Designing a minibinder against a Veillonella helicase domain

The target was the (+)RNA virus helicase C-terminal domain-containing protein from Veillonella.

Target sequence: MVTAQDIKERWESLQADEERILFIVGGPGSGKSKLIRELAEQDGWKYIEAKELIDDEFLEIARDLRPDMAKDVMCKALKACGSDVILLDNVNVLFAPILNLKPIELLKTVSAMYPIVVGWRGRFDGDNLFLEHNNNPNYFSFKVEKPDRIVSID

Starting minibinder sequence: QSFREQLDELLDAAEEYLTPEQAKEVRREAKRLLKKEKNPTPEQEKKIIVKLLDKFLDFFGSDEDQ

In silico complex, binder last:
């Protein structure tokens, strides 16, 4: 149904935006990971799992200081990749309460400095984007201000 | 927040947010690390917490998506 070409066309339409971010949204077994791996075959596109951005140095930061410091840590890690676009998958880890992050603010802030395409496990209902974690389809949600940034493959 | 408080908070989170088998693995690793470092220094305590957080996050972030 949704193809890698469909994603590429949507992505190109966003390149004039200050925040260059696109969410590829699908539930378990939707084929989201396969689609993301296809996109990663493009020159200049780099696949990264979000856990890879959370290293020991970041975890040594006191939990109360992490929200303020996370932007710089993640931008530095992404800049070190040297790629044109980052495909950031499995972002559920950013929502672990023990990390004490503000994941949506973080992703938006990072996207203003480095273009990212996010693999999002969940669903979009036209107004809110829902994150599924384990067997909870409503683990986290937020109101989407710019729906063009959401591509649902389910 | 003391080392023991951080450890207890992490283990409680494992019980709440991970599967029973995953939480058991985090608890087992905590016991292993504490046996290895009898009377840990503050720096050793920090490293224990970081290792356990890393293991917690590996489980929390794992996904059946294909």
């Amino acid at each position: 149904m949704v193809t890698a070409q469909d994603i590429k066309e949507r992505w190109e339409s966003l390149q004039a935006d200050e925040e260059r971010i696109l969410f590829i949204v699908g539930g378990p077994g939707s084929g989201k990971s396969k689609l993301i791996r296809e996109l990663a075959e493009q020159d200049g596109w780099k696949y990264i799992e979000a856990k890879e951005l959370i290293d020991d140095e970041f975890l040594e930061i006191a939990r109360d200081l992490r929200p303020d410091m996370a932007k710089d840590v993640m931008c530095k890690a992404l800049k070190a990749c040297g790629s044109d676009v980052i495909l950031l998958d499995n972002v559920n880890v950013l929502f672990a309460p023990i990390l004490n992050l503000k994941p949506i603010e973080l992703l938006k802030t990072v996207s203003a400095m480095y273009p990212i395409v996010v693999g999002w496990r969940g669903r979009f209902d036209g107004d809110n984007l829902f994150l599924e974690h384990n067997n909870n389809p409503n683990y986290f949600s937020f109101k989407v201000e710019k729906p063009d940034r959401i591509v649902s493959i389910d | 927040q003391s080392f023991r408080e951080q450890l207890d908070e992490l283990l409680d989170a494992a019980e709440e947010y991970l599967t029973p088998e995953q939480a058991k693995e985090v608890r087992r690793e905590a016991k292993r690390l504490l046996k290895k470092e009898k009377n840990p220094t503050p720096e050793q305590e920090k490293k224990i917490i970081v290792k356990l957080l890393d293991k917690f996050l590996d489980f929390f972030g794992s996904d059946e998506d294909q």

All structures and binding effects described here were predicted, and none was measured.

The first mutant, L57->A + F60->Y + D63->G, was predicted to be detrimental to binding. In the binder's third helix, L57 had packed against the target's K51, L59, V93 and L99, whereas alanine reached only K51. Tyrosine kept most of F60's contacts and hydrogen-bonded to the target's Y139, and the loop residue D63 had only grazed the target. Lost hydrophobic packing at 57 was a plausible cause, though it was not tested separately.

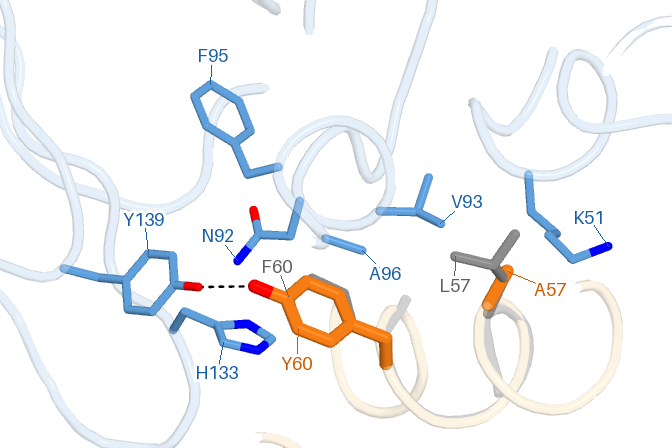
L57->A and F60->Y near the target's K51, V93, H133 and Y139, with old side chains in gray, new ones in orange and target residues in blue. The close-ups each come from a single predicted structure, whose polar contacts are dashed; the text goes by what most predictions agree on, which may be fewer bonds.

The thing to know about F60->T is that it greatly weakened the predicted interaction. The phenylalanine ring had lain among the target's N92, V93, F95, A96, P97, H133 and Y139. Threonine touched only V93, suggesting that a small polar side chain could not fill this broad, largely nonpolar site.

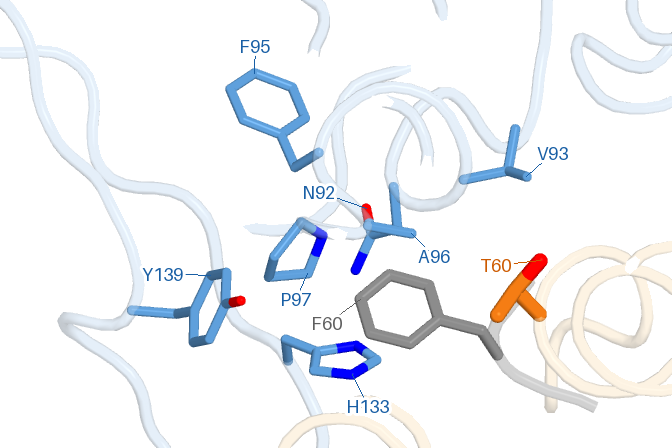
F60->T among the target's V93, F95, P97, H133 and Y139.

In the modelled complex, L53->Q + S62->R + D63->P enhanced affinity, and this mutant became the incumbent, the best design so far. Glutamine, in the third helix, preserved leucine's packing on the target's L59 and I98 while adding hydrogen bonds to R66 and the backbone of L59. In the binder's loop, R62 brushed the target's R121 and P63 packed on N90. A side chain with a nonpolar stem and a polar tip seemed to suit position 53, but the credit belonged to the mutations jointly.

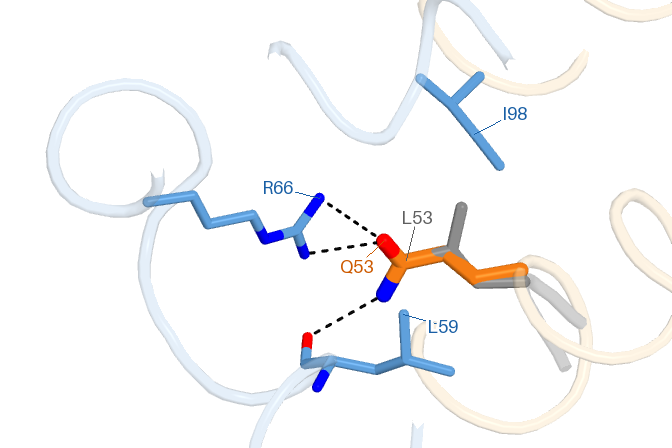
L53->Q beside the target's L59, R66 and I98.

Mutant L57->M showed a loss in predicted affinity. Methionine retained most of leucine's partners on the target, exchanging I98 for I54. That similarity left the loss without an obvious explanation, although branched leucine may have fitted more snugly than a flexible, unbranched chain.

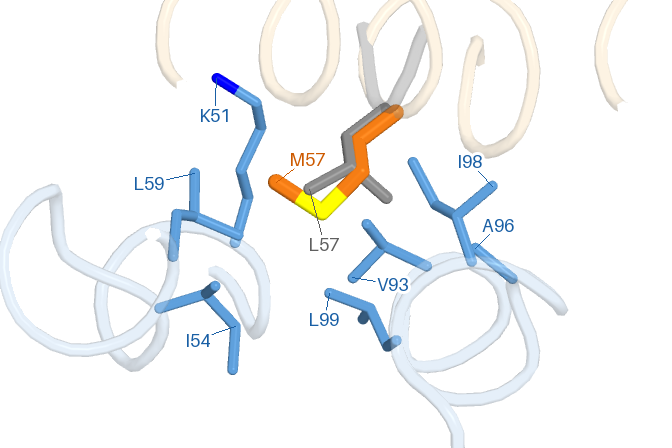
L57->M among the target's I54, L59, V93, I98 and L99.

For the binder carrying Y17->M + L57->R + R62->A, predicted association was strongly disfavored relative to the incumbent. No reliable binding arrangement emerged, so the new contacts could not be read. Y17, in the first helix, had rested on the target's P97, and R62 had contributed little contact. Arginine at 57 would have put a positive charge into a hydrophobic patch beside the target's K51, a likely but unproven source of trouble.

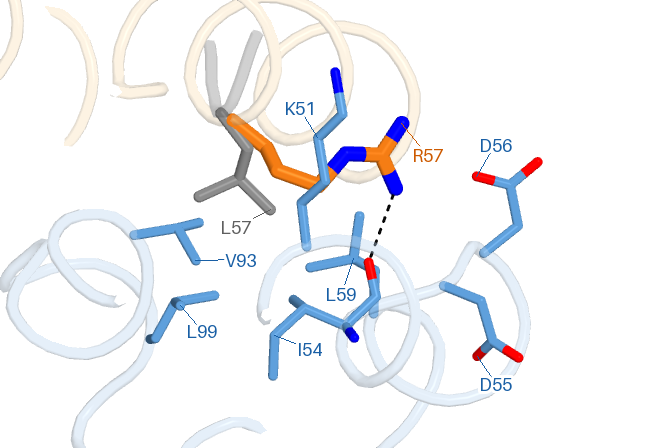
L57->R near the target's K51, L59, V93 and L99.

The predicted effect of Q53->F + F60->L + P63->E was to reduce target engagement. The binder shifted position, and its D54 lost a salt bridge to the target's K51. F53 packed on the target's I54, D56, F58, L59 and L99 but could not make glutamine's hydrogen bonds. L60 reached only the target's V93, and E63 merely skimmed the surface. New packing at 53 apparently did not offset the losses.

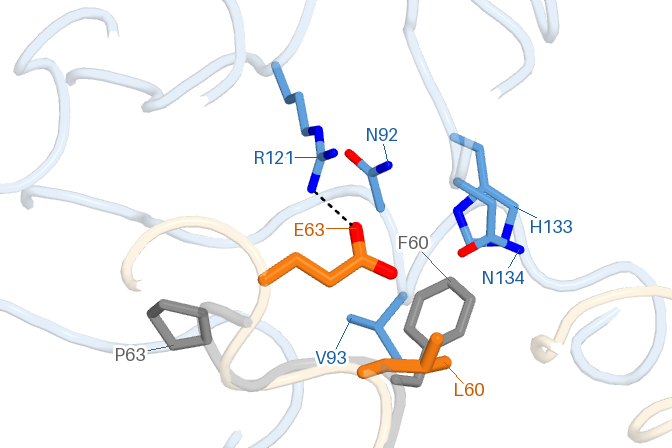
F60->L and P63->E near the target's N92, V93, R121 and H133, with the old binder superimposed on the new pose.

For binding to the target, Y17->Q + K46->F + F60->M was predicted to be detrimental. Q17 gained hydrogen bonds to the target's H133, N134 and Y139, and F46, in the third helix, packed on the target's E60. However, M60 lacked the ring's contacts with N92, F95 and P97, and the binder's Q53 lost its hydrogen bond to the target's backbone. Poorer filling of the site around position 60 may have outweighed the additions.

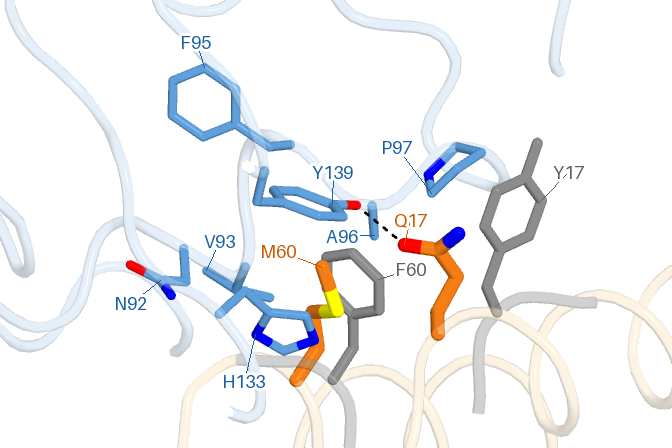
Y17->Q and F60->M near the target's F95, P97, H133 and Y139.

What mattered about K46->T was that it strengthened the predicted interaction, so it was carried forward into a new incumbent. Lysine had made no consistent target contact in the preceding incumbent. Threonine packed against the target's E60, and the binder's F60 regained a contact with V93 that it had made in the starting design. Although lysine might seem the natural partner for glutamate, a short, less mobile side chain may have settled against it more readily.

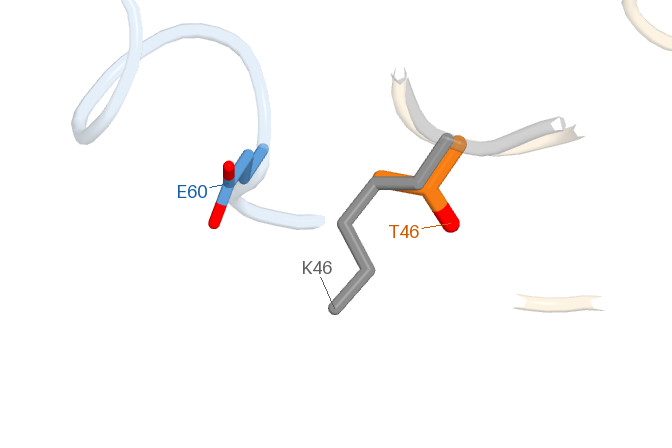
K46->T next to the target's E60.

In complex with the target, T46->L + Q53->W + F60->T sharply reduced computed affinity, and the binder could not be placed with confidence. The mutations removed the threonine beside the target's E60, the glutamine that bonded to L59 and R66, and the ring at position 60. F60->T had been very costly alone and might have sufficed here, so little could be concluded about the other two.

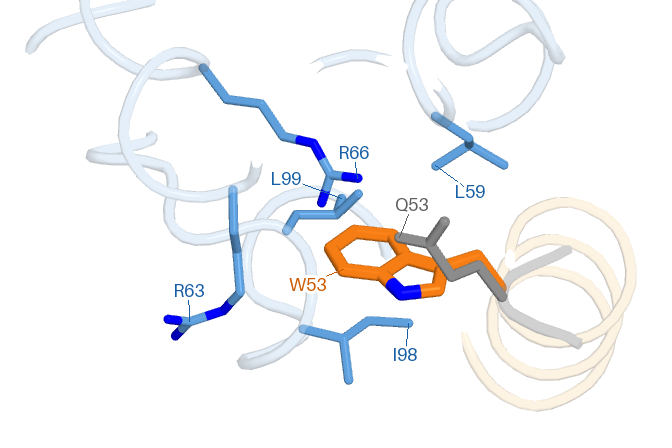
Q53->W near the target's L59, R66 and I98, with the mutant superimposed on the earlier design's pose.

Mutant A13->S gave essentially no change in predicted affinity and was not kept. Both alanine and serine, in the binder's first helix, only grazed the target's I98. At such a peripheral position, an added hydroxyl presumably had little to gain or disturb.

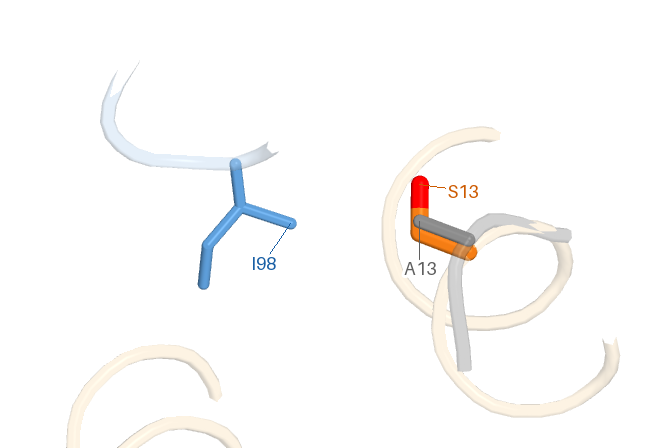
A13->S near the target's I98.

With L10->I + A13->S + E29->A, modelled association was disfavored relative to the incumbent. Neither position 10 in the binder's first helix nor 29 in its second made steady target contact before or after, and S13 still only brushed I98. Elsewhere, the binder's F56 gained the target's P97 while its F60 lost F95. Direct contacts did not explain the result, which may have reflected altered packing within the binder.

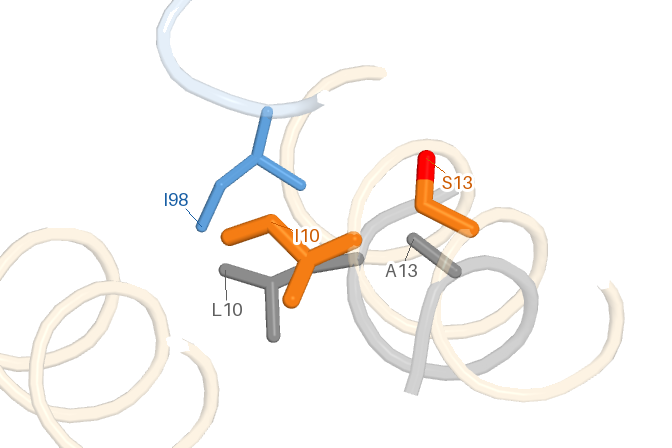
L10->I and A13->S, shown with the target's I98.

The effect of V50->L + F56->L + E64->L was a large drop in predicted engagement. In the third helix, L50 kept valine's contacts with the target's D56, L59 and E60, and L56 still met I98. In the loop, E64 had packed on the target's P28 and R121, whereas leucine lay against N134 and N135. Changed side-chain shapes or the lost loop contacts could have been responsible, but the contacts did not account for so large a drop.

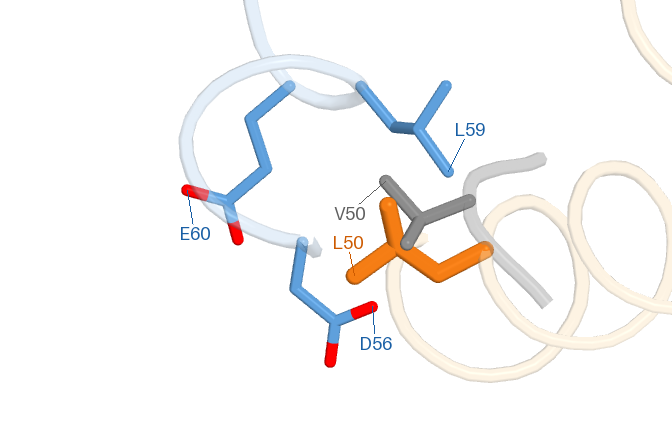
V50->L against the target's D56, L59 and E60.

The combination Y17->W + F60->P + E64->Q was predicted to be highly detrimental to binding. P60 had no stable target contact, and proline also tends to disrupt helices. The binder shifted, with W17 taking over much of the site vacated by F60, while Q64 only brushed the target's R121. The binder's D54 and L57 both lost the target's K51. An aromatic ring supplied from another helix thus failed to rescue this mutant, perhaps because the rest of the interface was displaced.

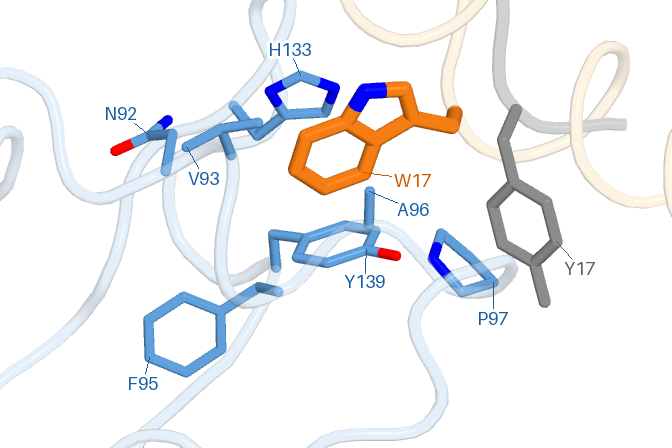
Y17->W near the target's F95, P97, H133 and Y139.

The point about Q53->R + D54->S + L57->Q is that it severely weakened the modelled interaction. R53 retained the hydrogen bond to the backbone of the target's L59 but brought a positive charge close to R66. The binder's salt bridges from D54 and D58 to the target's K51 both disappeared. Q57 hydrogen-bonded to the backbone of the target's V93, yet no longer packed on K51, L59 or V93. Repulsion, lost charge pairing and poorer hydrophobic contact could each have contributed.

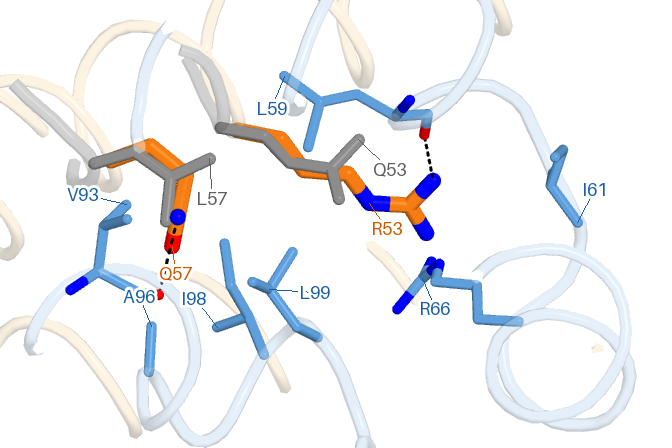
Q53->R and L57->Q near the target's L59, R66, V93 and I98.

For the binder in the complex, F56->L alone was predicted to be an affinity-reducing change. Leucine packed on the target's I98 as phenylalanine had, but the binder's F60, a helical turn away, lost contact with the target's N92 and F95. The larger ring at 56 may therefore have helped to position its neighbor. This mutation probably explained part of the larger loss when it was combined with V50->L and E64->L.

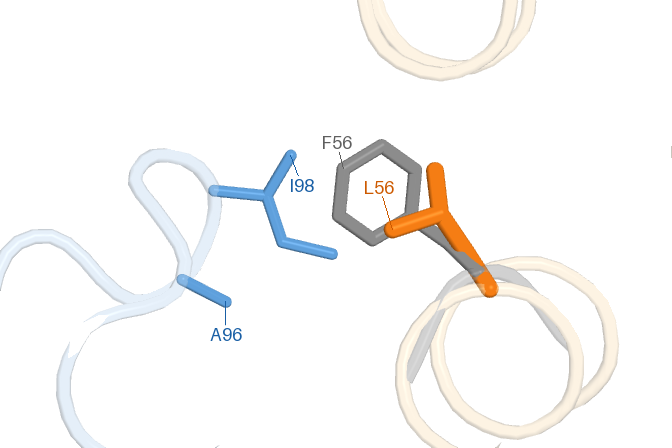
F56->L beside the target's A96 and I98.

Mutant D54->G + L57->K + D58->T showed a large loss in computed affinity. Neither glycine nor threonine could replace the aspartates' salt bridges to the target's K51, and glycine may also have loosened the helix. K57 packed on the target's I54 and V93 and hydrogen-bonded to the I54 backbone, but gave up K51, L59, I98 and L99. Charge pairing and hydrophobic packing were lost together, so their costs could not be separated.

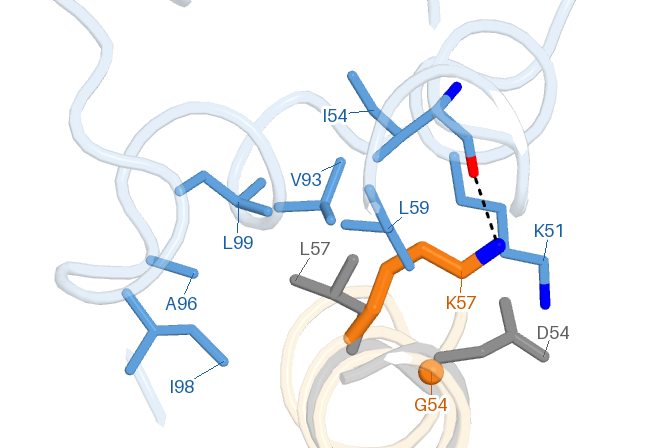
D54->G and L57->K near the target's K51, I54, L59 and V93.

For the binder carrying F60->Y, predicted association was about on par with the incumbent, which stayed in place. Tyrosine preserved the packing on the target's V93, F95, A96, P97 and H133, lost N92, and hydrogen-bonded to Y139. The aromatic ring appeared to be what counted. In hindsight, this pointed to L57->A or D63->G in the first mutant, although that had been built on a different background.

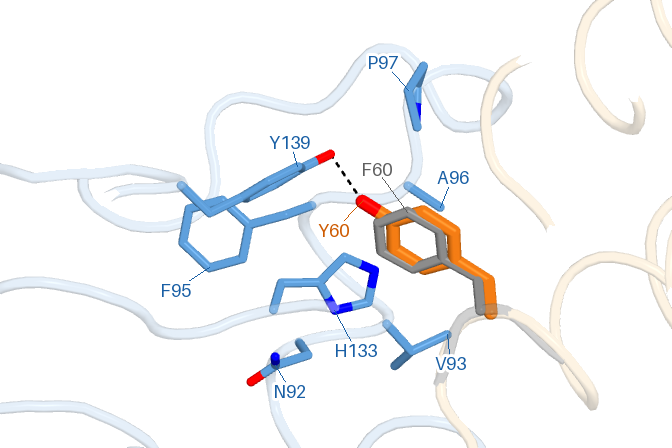
F60->Y among the target's V93, F95, P97, H133 and Y139.

The best design overall carried K46->T + L53->Q + S62->R + D63->P. It had a confidently modelled interface and was predicted to bind far better than the starting design.

Final sequence: QSFREQLDELLDAAEEYLTPEQAKEVRREAKRLLKKEKNPTPEQETKIIVKLQDKFLDFFGRPEDQ

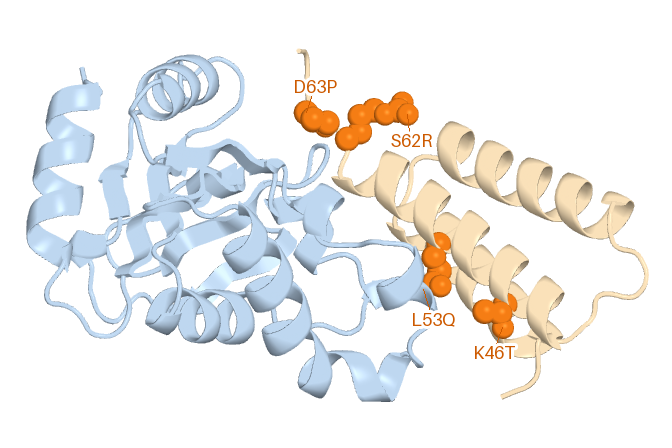
The final complex, with the target in pale blue, the binder in pale orange and side chains that differ from the start as orange spheres.

For this target, the predictions favored an interface carried mainly by the binder's third helix. Position 60 needed an aromatic ring, phenylalanine or tyrosine, against the target's F95, P97, H133 and Y139. Position 57 preferred leucine on the patch formed by the target's L59, V93, I98 and L99, and position 56 preferred phenylalanine to leucine beside I98. Threonine was favored over lysine at 46. The best design also had valine at 50, glutamine at 53 to combine packing with hydrogen bonds, and aspartates at 54 and 58 facing the target's K51, though these were never varied singly.

The predictions argued against nonaromatic residues at 60 and against shrinking leucine 57 or making it polar or charged. With less certainty, they also disfavored removing the acidic partners of the target's K51 or placing a positive charge beside its R66.